The target is the BRCT domain of DNA ligase from Sorangium cellulosum. The site combines both ends of the target chain with neighbouring strands and loops, and the binder is an antibody Fv. All structures and effects described here are predictions, with no binding measurements behind them.

Target: EAEGPLAGLTFCFTGAGARPRGELTHLVESSGGRVLNSVTKELNYLVIADVASTSSKAVKARKYGTKLITEDDLDKLIAERRGG

Starting design: VH: QVQLQQSDAELVKPGASVKISCKASGYDITLYNMHWVKQKPEQGLEWIGYILLDRGTTKYNEKFKGKATLTADKSSSTAYMQLNSLTSEDSAVYFCKMQRFGYWGQGTTLTVSS VL: DIVMTQSQKFMSTSLGNRVSVTCKASQNVNDYLAWFQQKPGQSPKTLIYSATTRASGVPDRFTGSGSGTDFTLTINNVQSEDLAEYFCQQYYRAPRTFGGGTKLEIK

Structure prediction before any mutation:
């Protein structure tokens, strides 16, 4: 099983995004990451359309120190982590 | 500027344990895995494992399970590797390496001498 | 484990020449292949990642090629500072593994 550029990282998705949730889940998992269904203390990233959002998931994520990123930021993170 | 600063060389006796540190600066430690690599003269490089400093998630080369323990202190941006039950086979230079672009620490020489 | 083989342990060349260091993987690693340079007494330095992408600050006389199982690091116009050992590493699958190294000597 391939290691992948997102090895060790956990992600949760919220809100309507540019890509279908199934495609985003596949992207994360095929890159070695894990997708969680909720914002918990172990979550590394919340993927959200507007990182300035005041939604309940965004507020909870900020409370736990979770990074809020966009889909474009996710693509950048994957690319940056490919460097070994 | 990304920098990985490792602790000083160690001279220890067989059977002891040692804890090597790797302090990261110049980047967000939650973004990248910190890898550890062993190098013996004339024997090349061996991957020990990684830790993600954000949550302490680890993965080990099976060869080093029980020998190496990887930990991290997020507040000080420092990764640690503890090596247990030292023998002469553990004498080596140990590197930390950030996953992104292969930034390497300067190395920590461990000498296990009877 | 994926075995990385660098069949040439030593290579000797002259300034200005072109040299090629080869690396063979025992199974497909796609492009998850890095090249490192290690000068005597120093830590390794990443030259190439993703098989062909030069790391920041690496001169363009270093090029990487190949995919799958057969990889080459080519050094054009060899300079005196290129005296070093060169390692390949696959990072496709844990455990990450390194080639045995190729020492380049400059006559």
């Amino acid at each position: 099983e391939a290691e992948g550029p997102l090895a060790g990282l956990t992600f949760c998705f919220t809100g309507a995004g540019a890509r279908p949730r199934g495609e985003l889940t596949h992207l994360v998992e095929s890159s070695g990451g894990r997708v969680l269904n909720s914002v918990t203390k172990e979550l590394n990233y919340l993927v959200i359309a507007d990182v300035a959002s005041t939604s309940s998931k965004a507020v909870k994520a900020r409370k736990y120190g979770t990074k809020l990123i966009t889909e474009d930021d996710l693509d950048k993170l994957i690319a940056e982590r490919r460097g070994g | 500027q990304v920098q990985l600063q490792q602790s000083d060389a160690e001279l220890v006796k067989p059977g002891a344990s040692v804890k090597i540190s790797c302090k990261a600066s110049g980047y967000d430690i939650t973004l990248y895995n910190m890898h550890w690599v062993k190098q013996k003269p004339e024997q090349g490089l061996e991957w020990i494992g990684y830790i993600l400093l954000d949550r302490g998630t680890t993965k080990y080369n099976e060869k080093f399970k029980g020998k190496a323990t990887l930990t991290a202190d997020k507040s000080s941006s420092t990764a640690y590797m503890q090596l247990n039950s030292l023998t002469s086979e553990d004498s080596a230079v140990y590197f930390c390496k950030m996953q992104r672009f292969g930034y390497w620490g300067q190395g920590t020489t461990l000498t296990v001498s009877s | 484990d994926i075995v990385m083989t660098q069949s040439q342990k030593f290579m000797s060349t002259s300034l200005g020449n072109r040299v090629s260091v080869t690396c063979k993987a025992s199974q497909n690693v796609n492009d998850y292949l890095a090249w490192f340079q290690q000068k005597p007494g120093q830590s390794p330095k990443t030259l190439i990642y993703s098989a062909t992408t030069r790391a920041s600050g690496v001169p363009d006389r270093f090029t990487g090629s190949g995919s799958g199982t057969d990889f080459t690091l080519t050094i054009n116009n060899v300079q005196s500072e290129d005296l070093a050992e060169y390692f390949c590493q696959q990072y496709y699958r844990a455990p990450r593994t390194f080639g045995g190294g190729t020492k380049l000597e400059i006559k």

Numbering is sequential along each chain. Binder residues are marked HC (heavy chain) or LC (light chain), and unmarked residues belong to the target.

## Mutant 1: HC 32

HC Tyr32 to Gln, in CDR-H1, outperforms the starting design in silico and becomes the working design. The tyrosine hydrogen-bonds to Glu80 and packs against Glu80 and Arg81, while glutamine only grazes Arg81. Any benefit may arise elsewhere: HC Lys59 now reaches Ala2 and Glu3, and HC Leu31 meets Asn44, although other contacts lapse.

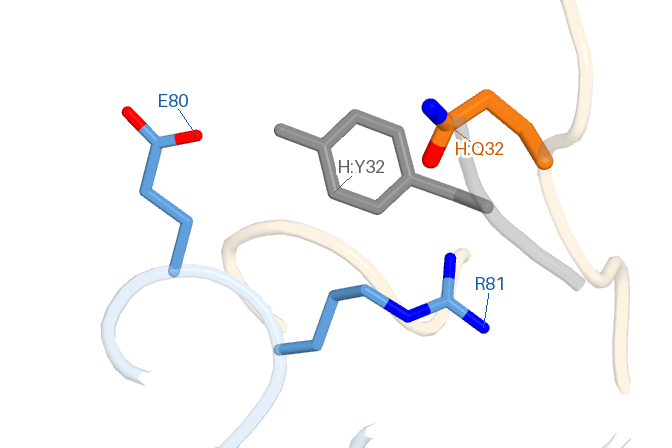
HC Tyr32 to Gln beside Glu80 and Arg81, with the old side chain gray, the new one orange and target residues blue. Each close-up shows one of several predicted models, with close polar atoms joined by dashes; the text goes by what most predictions agree on, which may be fewer bonds.

## Mutant 2: HC 97

With HC Lys97 to Leu, in CDR-H3, predicted binding is far weaker. The lysine hydrogen-bonds to the backbone of Gly83 and Gly84, and the mutant has no reliable pose. Leucine cannot donate such bonds, so the target's tail probably loses an anchor.

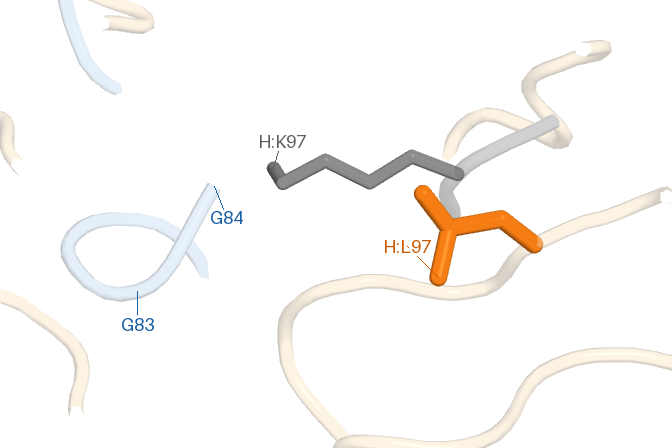
HC Lys97 to Leu beside Gly83 and Gly84.

## Mutant 3: HC 29 and 52

Pairing HC Ile29 to Thr in CDR-H1 with HC Leu52 to Ile in CDR-H2 improves predicted binding, and both join the working design. HC 29 has no lasting target contact either way, while packing at HC 52 shifts from Leu9 to Gly8. Isoleucine may fit this surface better, but neither mutation can be credited alone.

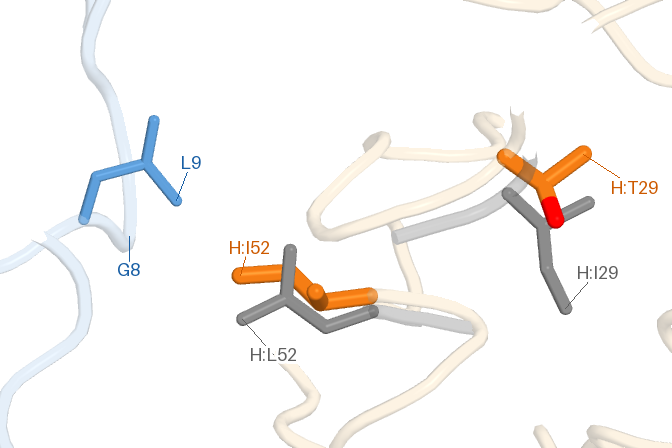
HC Leu52 to Ile and HC Ile29 to Thr, with Gly8 and Leu9.

## Mutant 4: HC 32 and 52

HC Gln32 to Tyr with HC Ile52 to Phe underperforms by a wide margin in silico. The glutamine skims Arg81 and the isoleucine rests on Gly8, but the mutant cannot be placed with confidence. Added bulk may disrupt the fit, though this pair alone cannot show which ring matters.

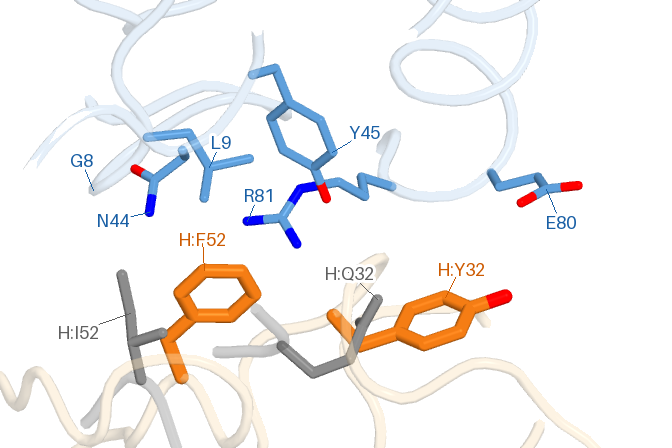
HC Ile52 to Phe and HC Gln32 to Tyr, with Gly8, Leu9, Asn44, Tyr45, Glu80 and Arg81.

## Mutant 5: HC 101

HC Phe101 to Met, in CDR-H3, reduces predicted binding. Both residues pack against Glu80 and share a backbone hydrogen bond with it, so the contacts do not explain the loss. The rigid ring may support the loop better than flexible methionine.

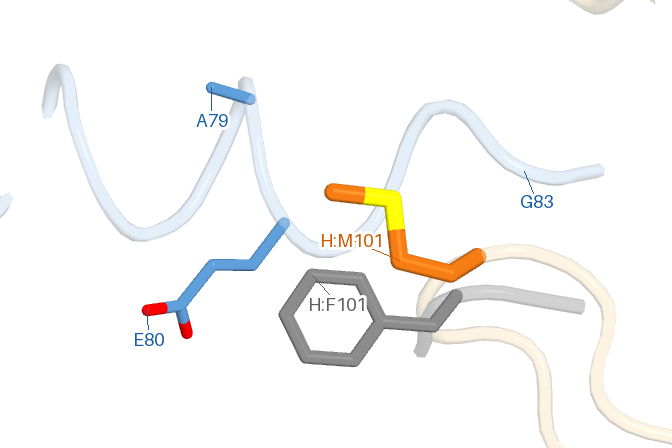
HC Phe101 to Met beside Ala79, Glu80 and Gly83.

## Mutant 6: HC 31 and LC 32

For HC Leu31 to Arg in CDR-H1 plus LC Tyr32 to Leu in CDR-L1, predicted binding is weaker. The arginine keeps Tyr45 and the backbone bond to Arg81 but gives up packing on Asn44 and Lys67. LC Tyr32 lies against Gly4, Pro5 and Ser30, bonding to the Ser30 backbone, whereas leucine only brushes Gly4 and Pro5. HC Phe101 also leaves Glu80. Lost packing on either chain could be responsible.

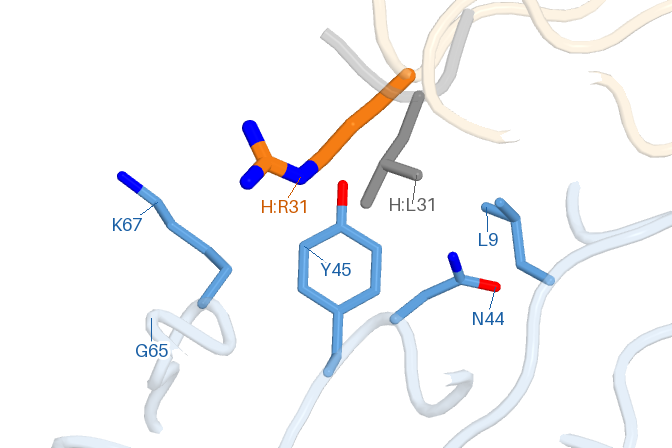
HC Leu31 to Arg beside Leu9, Asn44, Tyr45, Gly65 and Lys67.

## Mutant 7: LC 49 and 96

LC Tyr49 to Arg in the framework, with LC Arg96 to Gln in CDR-L3, underperforms in silico. The new arginine still packs on Arg82 and Gly83 and adds backbone bonds to Ala79 and Glu80. The glutamine, however, loses the Glu3 salt bridge and the Gly84 backbone bond. Releasing this link between the target's ends plausibly outweighs the gains, though neither mutation is tested separately.

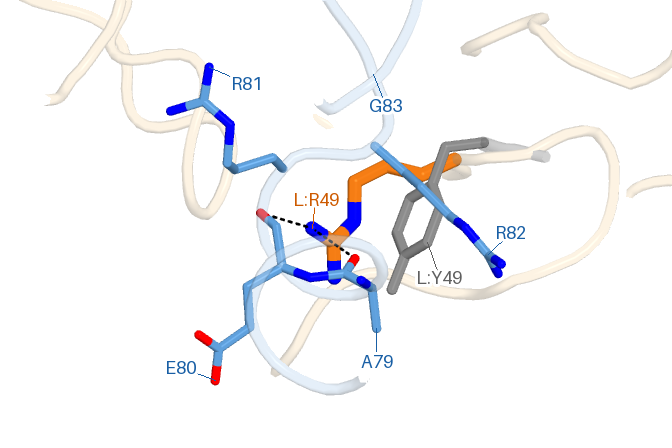
LC Tyr49 to Arg beside Ala79, Glu80, Arg81, Arg82 and Gly83.

## Mutant 8: LC 93

LC Arg93 to Asp, in CDR-L3, leaves predicted binding essentially unchanged and is not kept. Both side chains only skirt Glu1, Ala2 and Glu3, which may be why reversing the charge matters so little beside an acidic segment.

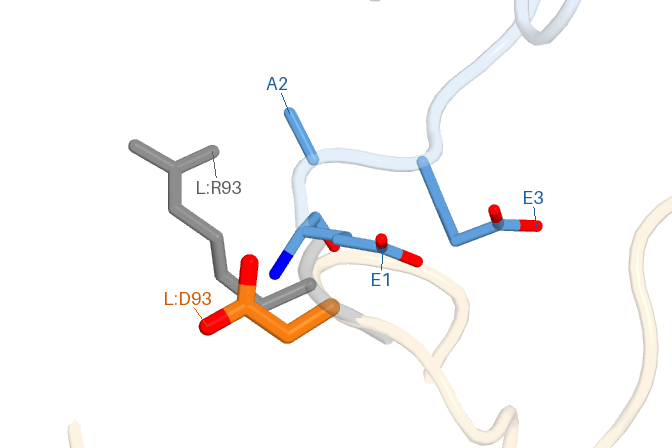
LC Arg93 to Asp beside Glu1, Ala2 and Glu3.

## Mutant 9: HC 31

After HC Leu31 to Gly, predicted binding is sharply reduced. The backbone bond to Arg81 survives, but packing against Asn44, Tyr45 and Lys67 disappears. The side chain appears to matter in its own right, and glycine may also loosen the loop.

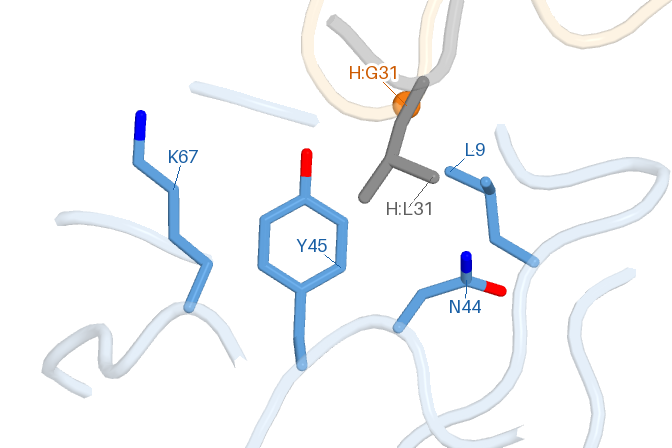
HC Leu31 to Gly beside Leu9, Asn44, Tyr45 and Lys67.

## Mutant 10: HC 99

HC Gln99 to Asp, in CDR-H3, gives weaker predicted binding. Glutamine packs on Arg81 and hydrogen-bonds to the backbone of Gly4, Pro5 and Arg81, while aspartate only rests against Gly84. HC Phe101 loses Glu80 too. A shorter, acidic side chain seems ill suited here, since it cannot donate bonds to backbone carbonyls.

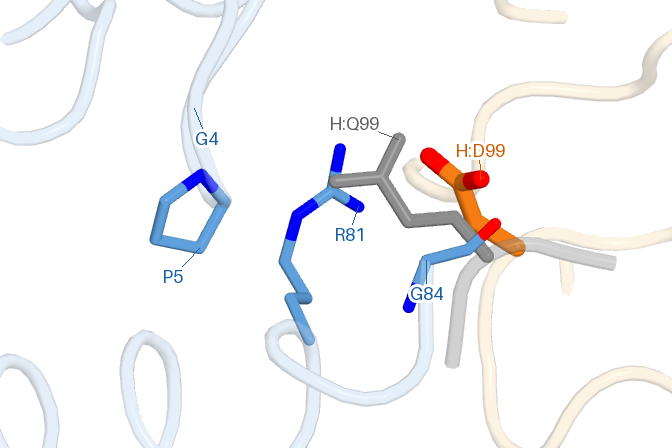
HC Gln99 to Asp beside Gly4, Pro5, Arg81 and Gly84.

## Mutant 11: HC 32

HC Gln32 to Tyr, this time alone, makes predicted binding stronger and is carried forward. A glancing contact with Arg81 becomes a hydrogen bond to Glu80 and packing on both residues. HC Asp54 regains Asn44, while HC Lys59 releases Ala2 and Glu3.

This reverses mutant 1, but with HC Thr29 and HC Ile52 now present, so the preference may depend on the surroundings. It also points to HC Phe52 as the likely problem in mutant 4.

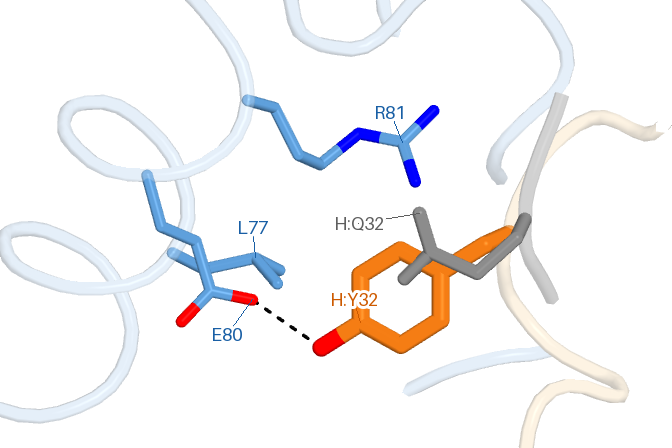
HC Gln32 to Tyr beside Leu77, Glu80 and Arg81.

## Mutant 12: HC 31

HC Leu31 to Trp strongly underperforms in silico. Tryptophan keeps Tyr45, Lys67 and the Arg81 backbone bond but loses Asn44. HC Tyr32 stops packing on Glu80, and HC Arg55 loses Tyr64 and Thr66, suggesting that the large ring displaces its neighbours.

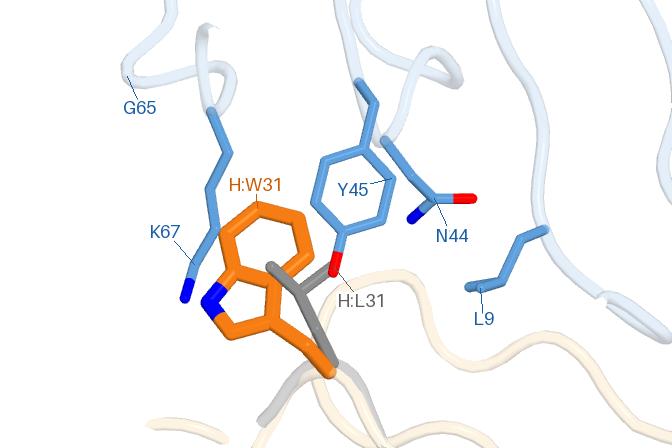
HC Leu31 to Trp beside Leu9, Asn44, Tyr45, Gly65 and Lys67.

## Mutant 13: HC 31

With HC Leu31 to Val, predicted binding is much weaker. Valine also keeps Tyr45, Lys67 and the Arg81 bond without reaching Asn44. HC Asp28 gains a salt bridge to Lys67, but HC Tyr32 and HC Arg55 lose contacts. Every replacement tried here misses Asn44, so leucine's particular length and shape seem to count for more than hydrophobicity alone.

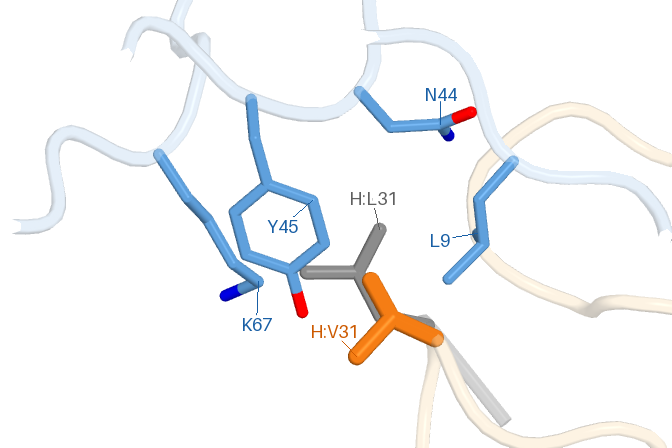
HC Leu31 to Val beside Leu9, Asn44, Tyr45 and Lys67.

## Mutant 14: HC 54 and LC 94

Combining HC Asp54 to Gln in CDR-H2 with LC Ala94 to Tyr in CDR-L3 reduces predicted binding. Glutamine preserves the hydrogen bond to Asn44. Where alanine hardly meets Glu3, tyrosine covers Glu1 through Glu3 and bonds to Glu1 through its backbone. However, HC Arg55 loses Tyr64 and Thr66, and HC Tyr32 no longer packs on Glu80. Those losses may dominate, but cannot be assigned to either mutation.

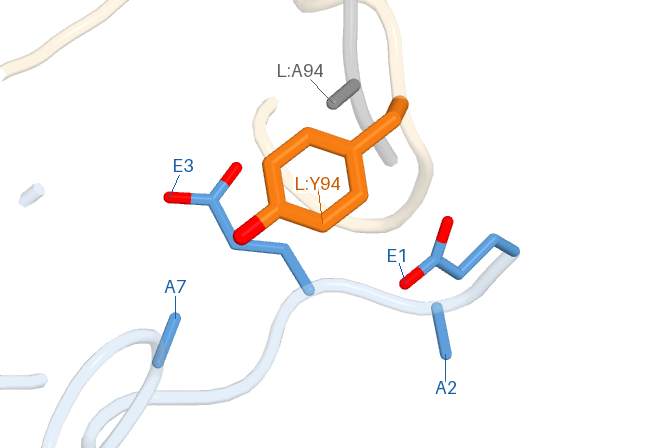
LC Ala94 to Tyr beside Glu1, Ala2, Glu3 and Ala7.

## Mutant 15: HC 55

HC Arg55 to Trp, in CDR-H2, greatly reduces predicted binding. Arginine hydrogen-bonds to Thr66 and the backbone of Lys41, Leu43 and Tyr64, and packs on Lys41 and Glu42. Tryptophan instead lies against Leu9, Asn44, Tyr45 and Lys67, while HC Leu31 and HC Asp54 lose Asn44. Ring packing appears a poor substitute for a long donor that reaches into these loops.

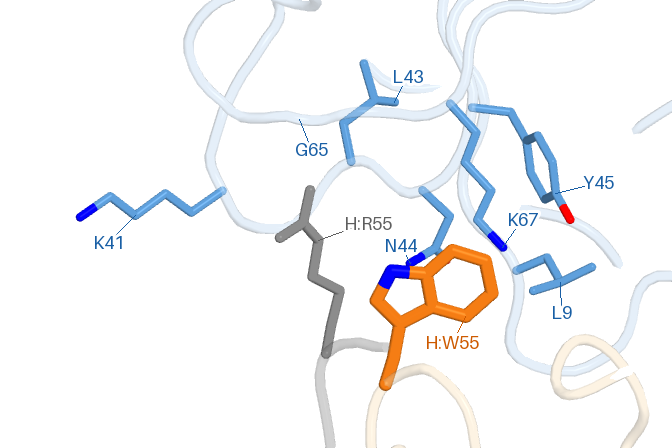
HC Arg55 to Trp beside Leu9, Lys41, Leu43, Asn44, Tyr45, Gly65 and Lys67.

## Mutant 16: HC 100

For HC Arg100 to Asp, in CDR-H3, predicted binding is far weaker. The arginine packs against Glu80 and forms a salt bridge with it, while the mutant yields no dependable arrangement. Aspartate probably turns that attraction into repulsion.

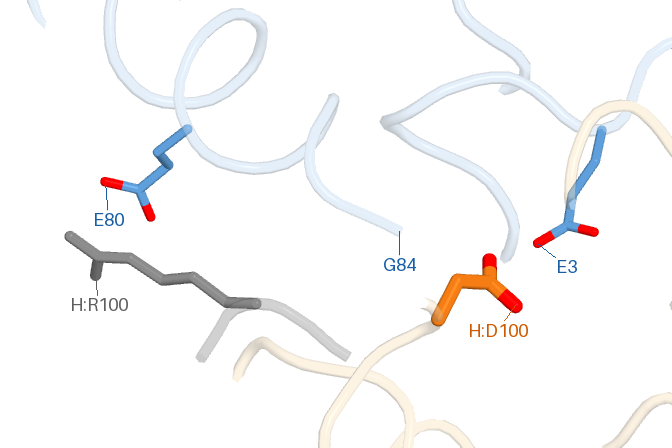
HC Arg100 to Asp, with the mutant laid onto the earlier design's pose, beside Glu3, Glu80 and Gly84.

## Mutant 17: LC 91

LC Tyr91 to Arg, in CDR-L3, leaves predicted binding about the same and is not adopted. Both residues bond to the Arg82 backbone and pack on Gly84, though arginine loses Gly83. New contacts from HC Tyr27 and HC Asp28 to Lys67 may offset HC Arg55 losing Tyr64 and Thr66.

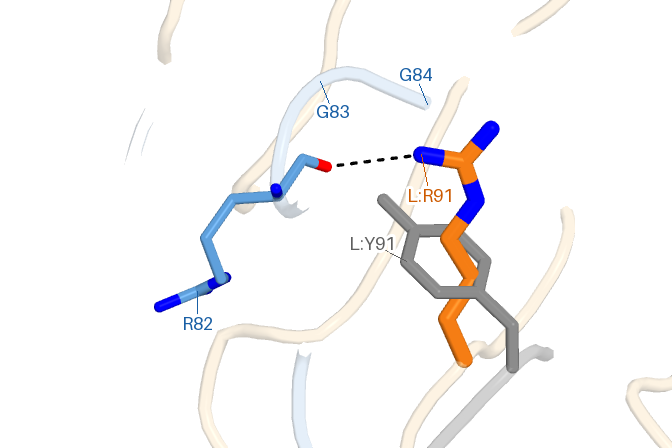
LC Tyr91 to Arg beside Arg82, Gly83 and Gly84.

## What the target wants

The best design is mutant 11, which differs from the start only by HC Ile29 to Thr and HC Leu52 to Ile. It far outperforms the start in silico, and its interface is modelled with confidence.

Final design: VH: QVQLQQSDAELVKPGASVKISCKASGYDTTLYNMHWVKQKPEQGLEWIGYIILDRGTTKYNEKFKGKATLTADKSSSTAYMQLNSLTSEDSAVYFCKMQRFGYWGQGTTLTVSS VL: DIVMTQSQKFMSTSLGNRVSVTCKASQNVNDYLAWFQQKPGQSPKTLIYSATTRASGVPDRFTGSGSGTDFTLTINNVQSEDLAEYFCQQYYRAPRTFGGGTKLEIK

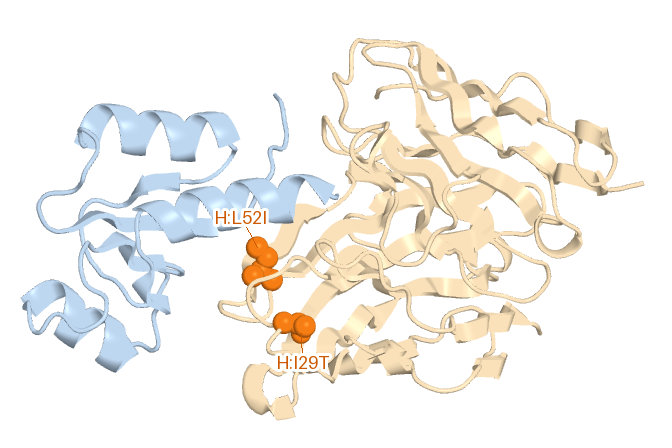
The whole final complex, with the target pale blue, the binder pale orange and side chains that differ from the start as orange spheres.

The predictions favor positive, hydrogen-bonding side chains at the main anchors: HC Lys97 at the Gly84 backbone, HC Arg100 at Glu80, and HC Arg55 at the loops around Lys41 and Tyr64. LC Arg96, linking Glu3 and Gly84, probably belongs with them. Contacts with the chain ends deserve caution, since those ends may differ in the full-length ligase.

For packing, they favor leucine at HC 31 against Asn44, Tyr45 and Lys67, and a compact aliphatic residue at HC 52 over Gly8 and Leu9. Tyrosine suits HC 32 in the final background, and HC Gln99 and HC Phe101 are worth keeping. LC 91 tolerates arginine, and LC 93 tolerates aspartate.

The predictions argue against resizing HC 31, placing large rings at HC 52 or 55, removing the donor at HC 97, and introducing aspartate at HC 99 or 100.